# A nanobody against hydrogenase maturation factor HypA

The target was HypA from Eubacteriales: MHELGIVFSVADKVLEIARDNDLTEIVAITMQIGEISSVIPDYLKKCFPAAVERSPLFAHTELKIEILPARYLCHSCGESFSLEQFKESGGCPACGEQDFLELLTGRECFIKNIEAY

The starting nanobody, numbered sequentially rather than by an antibody scheme, was: EVQLVESGGGVVQPGGSLRLSCAASGFTISDHTLYWYRQAAGIERELIARILPDGDTYYVDSVKGRFTISRDNSENTMYLQMNSLRAEDTGLYYCAAEKIIDPFGITLLYWGQGTLVTVSS

Co-folded model of the target and the binder:
Amino acid sequence: MHELGIVFSVADKVLEIARDNDLTEIVAITMQIGEISSVIPDYLKKCFPAAVERSPLFAHTELKIEILPARYLCHSCGESFSLEQFKESGGCPACGEQDFLELLTGRECFIKNIEAY
Amino acid sequence: EVQLVESGGGVVQPGGSLRLSCAASGFTISDHTLYWYRQAAGIERELIARILPDGDTYYVDSVKGRFTISRDNSENTMYLQMNSLRAEDTGLYYCAAEKIIDPFGITLLYWGQGTLVTVSS
């Protein structure tokens, strides 16, 4: 249900772009999805064929997904680090901070690229 | 109608040369980044050359020094000059044009249909 709503929102946006640019065929849509977002990439791909309900333009469209890694910033020492480093250390790998961490990336869900013919 | 049409492919012996053309219609290429890709049988399409609107170029190592990408905005056409051709250069050659189309940085890429290059003795 959540991923299906995303599919329809993506389809509506791509249709707007298609009208504005006189596109006749959408070959692929590339999305960037953060690795700690609530969006499940495999389920998003399984729901994507429902985009045809918005337009037959999507009948042969490939949905491509790029997973973006999570990056954290420690506000105590300025170190940036990955999700793997966070899991290993339980906090900032440089200074041990656990509370004053900012998530810089990792929850993205947006359209990056549209390929047309 | 927006369209990219490649031409200039053919059969050539190793060490030979070909010049590919990519003619655009329905839009002007002046503000687009332009690409040449190639696809050998059974392999995913790979980038081989790119030219920015300002004329800056990029080549993958396997073609650097042998291939030259160029653009002619007045003819709305891009070219790929291919010299010192090798059997490994055999494949379908596609042009593509790309630009940013909204304030959020979404890019739109148009593909051509491809032109076949065969390098064989």
């Amino acid at each position: 249900m959540h991923e299906l709503g995303i599919v329809f929102s993506v389809a509506d946006k791509v249709l707007e772009i298609a009208r504005d640019n006189d596109l006749t065929e959408i070959v692929a849509i590339t999305m960037q999805i953060g690795e700690i977002s609530s969006v499940i990439p495999d389920y998003l791909k399984k729901c994507f064929p429902a985009a045809v309900e918005r337009s037959p333009l999507f009948a042969h469209t490939e949905l491509k997904i790029e997973i973006l890694p999570a990056r954290y910033l420690c506000h105590s020492c300025g170190e940036s680090f990955s999700l793997e480093q966070f899991k290993e250390s339980g906090g900032c790998p440089a200074c041990g901070e656990q509370d004053f961490l900012e998530l810089l990336t990792g929850r993205e869900c947006f359209i990056k690229n549209i390929e047309a013919y | 109608e927006v369209q990219l049409v490649e031409s200039g492919g053919g059969v050539v012996q190793p060490g030979g040369s070909l010049r590919l053309s990519c003619a655009a219609s329905g839009f002007t290429i002046s503000d687009h980044t332009l690409y040449w890709y190639r696809q050998a049988a059974g392999i995913e399409r790979e980038l081989i050359a790119r030219i920015l609107p300002d004329g800056d170029t990029y080549y993958v190592d396997s073609v650097k020094g042998r291939f030259t990408i160029s653009r002619d905005n007045s003819e709305n056409t891009m070219y790929l000059q291919m010299n010192s051709l090798r059997a490994e250069d055999t494949g379908l050659y596609y042009c593509a044009a790309e630009k940013i189309i909204d304030p959020f940085g979404i890019t739109l890429l148009y593909w051509g249909q491809g032109t076949l290059v065969t390098v064989s003795s």

All structures and binding outcomes here were computed, and none was measured.

## The CDR3 strand and the loop before it

Making Thr107Trp in the binder's CDR3 sent predicted binding sharply down from that of the starting design, the first reference. Thr107 had paired its backbone with target Lys112 and Ile114, like a strand in a sheet, and made further hydrogen bonds to the Lys112 backbone and to Asn113. The mutant could not be placed reliably on HypA. A bulky indole probably fitted poorly where a small polar side chain had lain against the target strand.

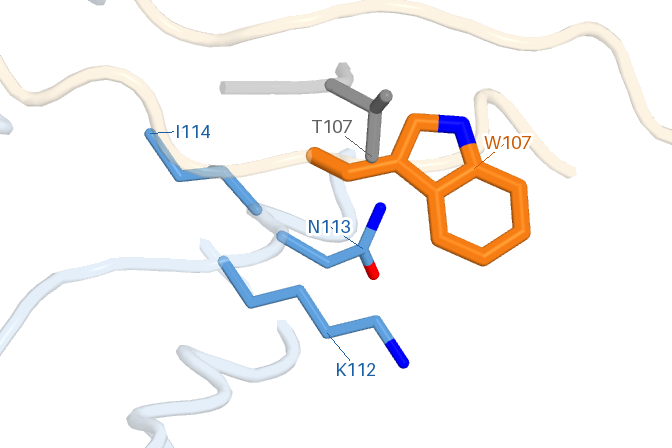
Thr107Trp is overlaid on the reference pose near target Lys112, Asn113 and Ile114, with the old side chain gray, the new one orange and target residues blue. In every panel, a dashed line is a polar contact in that particular model; a bond that most other predictions lack is treated as absent in the text.

With Lys99Arg, near the start of CDR3, the binder was predicted to grip HypA better. The lysine had had no steady partner, whereas the arginine hydrogen-bonded to Asn21 on a target helix. Since the charge was unchanged, the gain probably came from the reach and additional donors of the guanidinium group. This mutant became the reference.

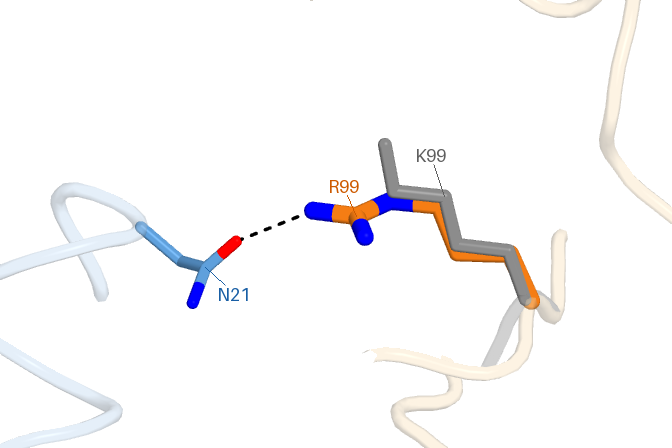
Lys99Arg is shown with target Asn21.

The binder bearing Asp102Glu and Thr107Gln was expected to stick less well than the reference. Asp102 had only grazed target Lys13, and Glu102 found no lasting contact. Gln107 kept the backbone pairing but merely rested against target Asn113, to which threonine had hydrogen-bonded. Binder Glu98 also lost its bond to Asn113, and a new contact between binder Phe104 and target Lys13 apparently did not compensate.

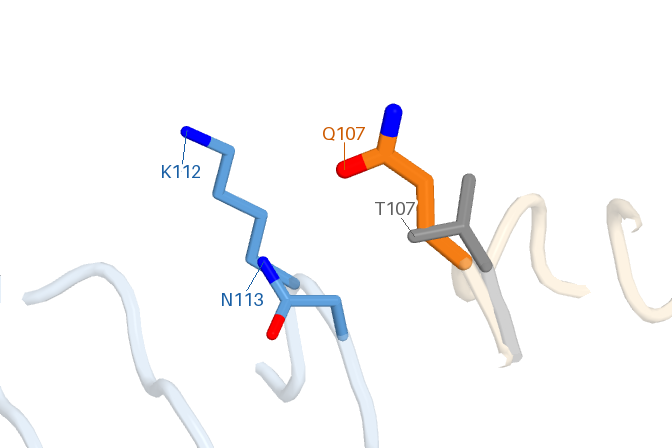
Thr107Gln is shown with target Lys112 and Asn113.

When Ile101Thr and Asp102Asn were made together, computed binding fell steeply. Ile101 had packed against Ile17 on the target helix, while Asp102 lay at the edge of target Lys13. No dependable complex emerged for the mutant. Making a hydrophobic contact polar and removing a negative charge near a lysine could each have hurt, but their effects could not be separated.

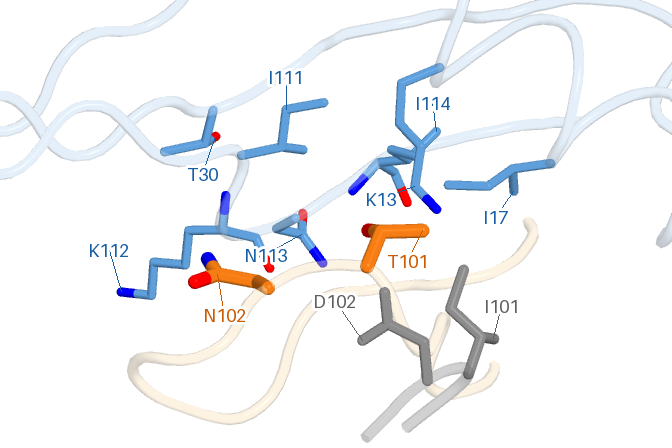
Ile101Thr and Asp102Asn are overlaid on the reference pose, with target Lys13, Ile17 and the strand from Ile111 to Ile114.

With Glu98Arg and Leu109Trp, the modelled grip was weaker. Trp109 preserved the leucine's backbone bonds to target Ile114 and Ala116 and its packing on Glu115, and also leaned on Asn113. However, Arg98 lost the glutamate's hydrogen bond to that asparagine, and binder Thr107 lost its backbone bond to it. Extra packing seemed a poor exchange for these polar contacts, though neither mutation was tested alone.

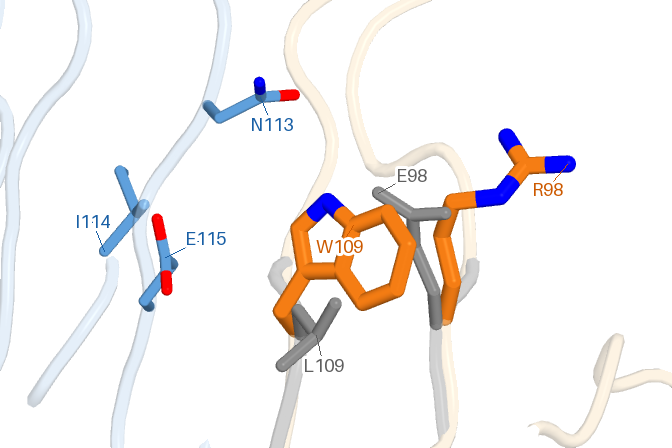
Glu98Arg and Leu109Trp are shown with target Asn113, Ile114 and Glu115.

## The two ends of the paired strand

The binder carrying Tyr110Asn, at the end of CDR3, was predicted to stick far worse than the reference. The tyrosine had lain against Leu23 in a target loop, and without it the binder had no well-defined position. A short polar amide presumably could not cover that leucine as the ring had.

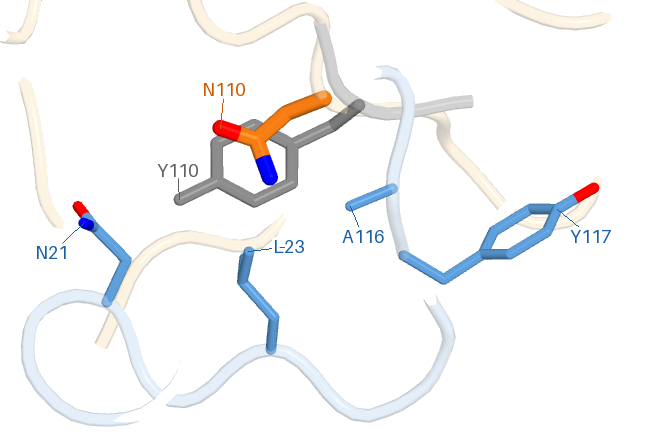
Tyr110Asn is shown with target Asn21, Leu23, Ala116 and Tyr117.

Making Tyr110Thr lowered predicted binding greatly. Again, no trustworthy complex replaced the one in which tyrosine met target Leu23. Threonine offered a hydroxyl and a methyl group but held both close to the backbone, which suggested that this position needed reach.

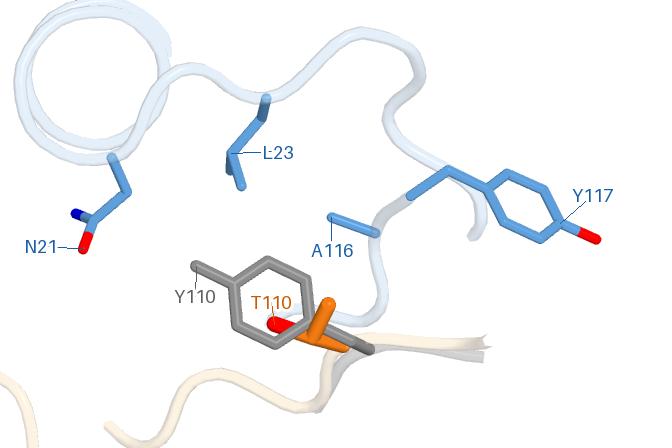
Tyr110Thr is shown with target Asn21, Leu23, Ala116 and Tyr117.

With Ile106Trp and Thr107Tyr, the binder was computed to hold HypA far less well. Ile106 had packed on target Ile111, and Thr107 had hydrogen-bonded along target Lys112, Asn113 and Ile114. The mutant's placement was uncertain. Two adjacent aromatic residues may have kept the strands from closing together, in keeping with the result for tryptophan alone at 107.

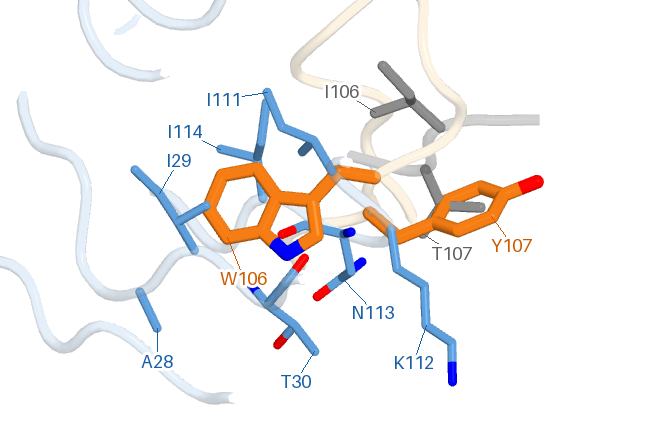
Ile106Trp and Thr107Tyr are overlaid on the reference pose, with target Ala28 to Thr30 and Ile111 to Ile114.

The binder bearing Thr28Ser and Tyr110Arg was predicted to stick better than the reference. Binder position 28, in CDR1, made no steady contact before or after. Arg110 gave up the tyrosine's packing on target Leu23, but hydrogen-bonded to the backbone of target Asn21 and lay against target Tyr117. A long side chain tipped with donors suited both jobs, making it the likelier source of the gain, although it was not isolated. Both mutations were carried forward.

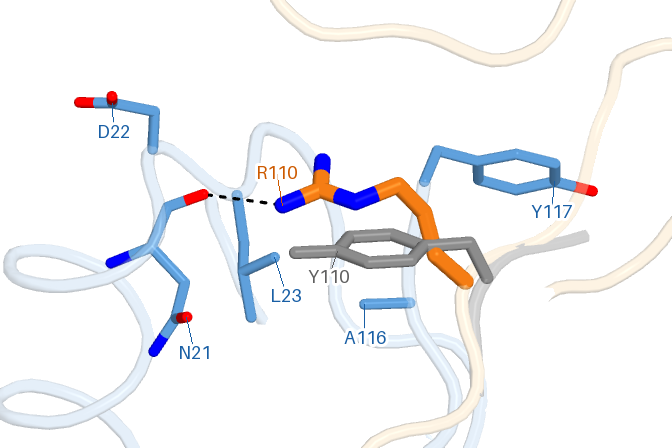
Tyr110Arg is shown with target Asn21, Asp22, Leu23, Ala116 and Tyr117.

## Between the target's helix and strand

Introducing Leu108Gln together with the reversion Arg110Tyr cut predicted binding severely. Leu108 had nestled among target Asn21, Leu23 and Ile114, and Arg110 had bridged target Asn21 and Tyr117. The mutant had no credible bound arrangement. Tyrosine at 110 had supported one earlier, so a polar amide in the leucine's largely hydrophobic site was a plausible cause, perhaps compounded by the loss of the arginine.

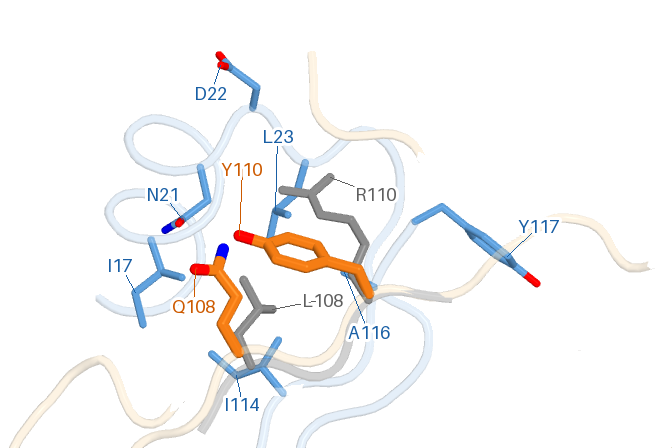
Leu108Gln and Arg110Tyr are overlaid on the reference pose, with target residues including Asn21, Leu23, Ile114 and Tyr117.

With Leu108Phe, the expected grip was much worse. The ring still touched target Asn21 and Leu23, but met Ala116 in place of Ile114. Hydrophobicity alone was evidently insufficient, and the larger, flat side chain probably could not settle where leucine had.

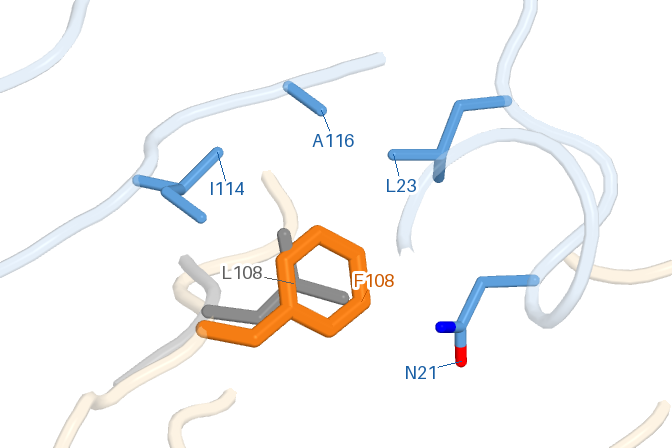
Leu108Phe is shown with target Asn21, Leu23, Ile114 and Ala116.

The binder carrying Ile101Val was modelled as sticking better than the reference. Valine, one carbon smaller, retained the contact with target Ile17, while binder Asp102 and Ile106 both gained packing on target Lys13. The trimmed side chain may have let the loop sit closer to the helix while staying hydrophobic. This mutant became the reference.

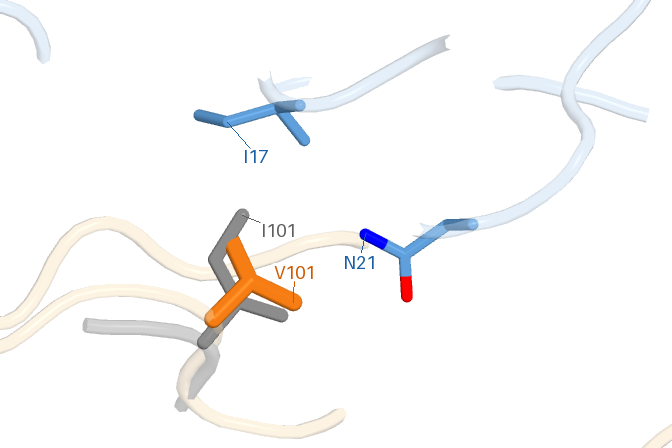
Ile101Val is shown with target Ile17 and Asn21.

## Around target Asn113 and Asn21

Making Leu109Tyr reduced computed binding. The tyrosine kept the backbone bonds to target Ile114 and Ala116 and the packing on Glu115. The losses lay nearby, where binder Glu98 and Thr107 no longer hydrogen-bonded to target Asn113. The earlier mutant containing Trp109 had shown similar losses, suggesting that a large ring here disturbed that network.

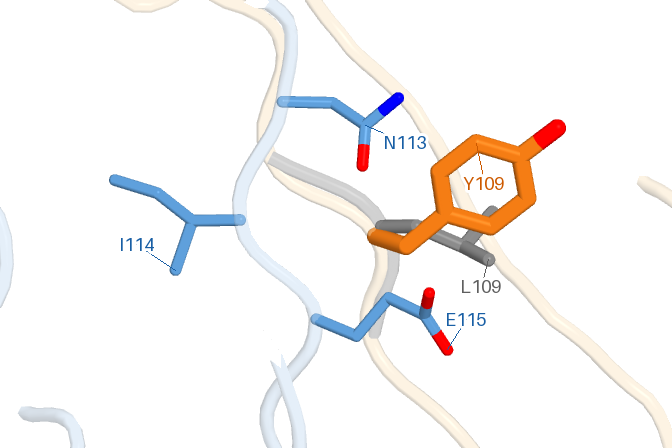
Leu109Tyr is shown with target Asn113, Ile114 and Glu115.

With Arg99Leu, the binder was predicted to grip far more weakly. Leucine could not replace the hydrogen bond to target Asn21 and found no other steady partner. The effects spread: binder Glu98, Arg110 and Trp111 lost hydrogen bonds to target Asn113, Tyr117 and Glu115, respectively. Meanwhile, binder Arg45, Arg110 and Trp111 gained contacts with target Tyr117, Leu23 and Ala116, in that order. Arg99 thus seemed to help position the wider interface.

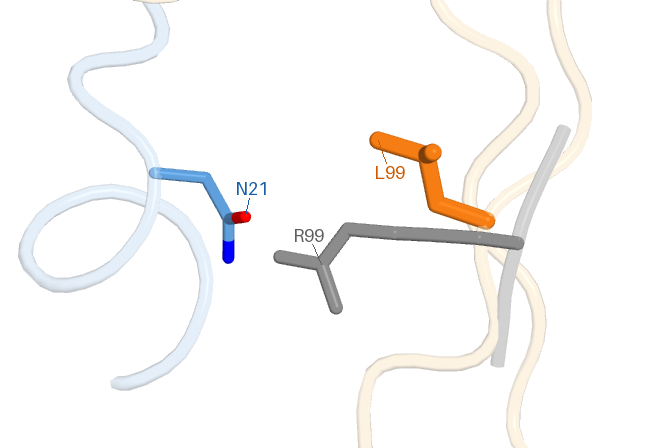
Arg99Leu is shown with target Asn21.

The binder bearing Arg110Thr was expected to stick much less well than the reference. Arginine had bonded to the backbones of target Asn21 and Tyr117 and packed against that tyrosine, whereas threonine only brushed target Ala116. As when it had replaced tyrosine, it appeared too short to span the gap.

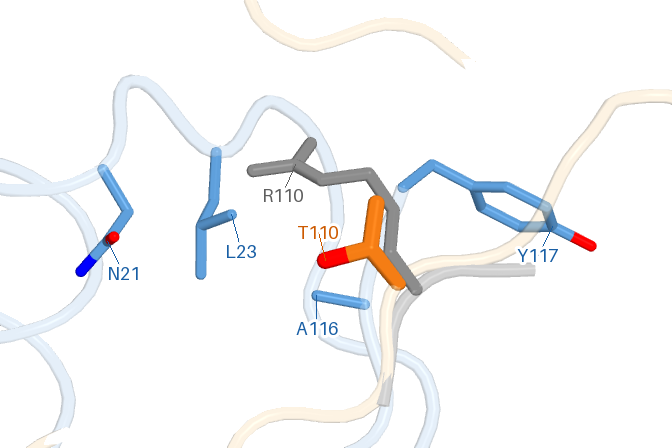
Arg110Thr is shown with target Asn21, Leu23, Ala116 and Tyr117.

When Thr107Gln was made on its own, predicted binding went down. The backbone pairing with target Lys112 and Ile114 survived, but the hydrogen bonds to target Asn113 from both this position and binder Glu98 disappeared. Glutamine was therefore unfavorable even without Asp102Glu. Its polar group probably sat too far from the backbone to stand in for the threonine hydroxyl.

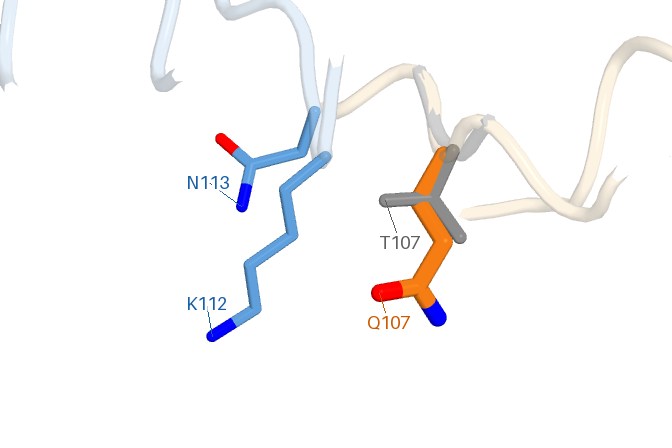
Thr107Gln is shown with target Lys112 and Asn113.

With Leu108Ile, the computed grip loosened. Isoleucine kept the contacts with target Asn21 and Leu23 but exchanged Ile114 on the strand for Ile17 on the helix. Binder Asp102 and Ile106 also came off target Lys13, and binder Glu98 lost its bond to target Asn113. Moving the side chain's branch point was apparently enough to shift the loop.

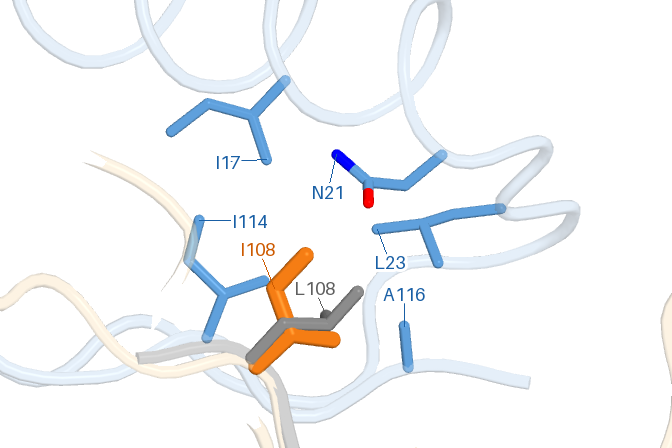
Leu108Ile is shown with target Ile17, Asn21, Leu23, Ile114 and Ala116.

## The whole interface

The best design combined Thr28Ser, Lys99Arg, Ile101Val and Tyr110Arg. It was predicted to bind far better than the starting nanobody, and its interface was modelled with confidence.

Its sequence was: EVQLVESGGGVVQPGGSLRLSCAASGFSISDHTLYWYRQAAGIERELIARILPDGDTYYVDSVKGRFTISRDNSENTMYLQMNSLRAEDTGLYYCAAERIVDPFGITLLRWGQGTLVTVSS

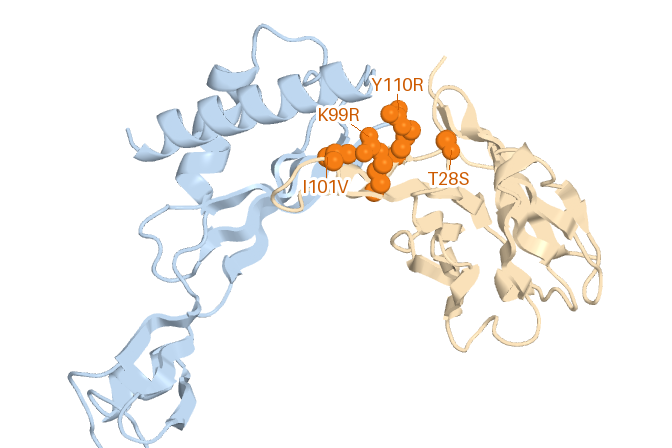
The final complex is shown with the target pale blue, the binder pale orange and the side chains that differ from the start as orange spheres.

The predictions favored a binder that paired its backbone with the target strand from Lys112 to Ala116, using CDR3 residues Thr107 and Leu109 and framework Trp111. They preferred a small hydroxyl side chain at 107, which joined binder Glu98 in bonding to target Asn113, and leucine over an aromatic ring at 109. Toward the helix, they favored aliphatic residues of fitting size and shape: valine at 101, isoleucine retained at 106, and especially leucine at 108, reaching target Ile114. Arginines at binder positions 99 and 110 supplied the length and donors to engage target Asn21 and, from 110, Tyr117.

The changes to avoid, on these predictions, were bulkier residues at binder positions 107 to 109, altered branching at 108, short side chains at 110 and loss of the donor at 99. Polar replacements at 101 and 108 also looked unfavorable, although they were seen only in double mutants.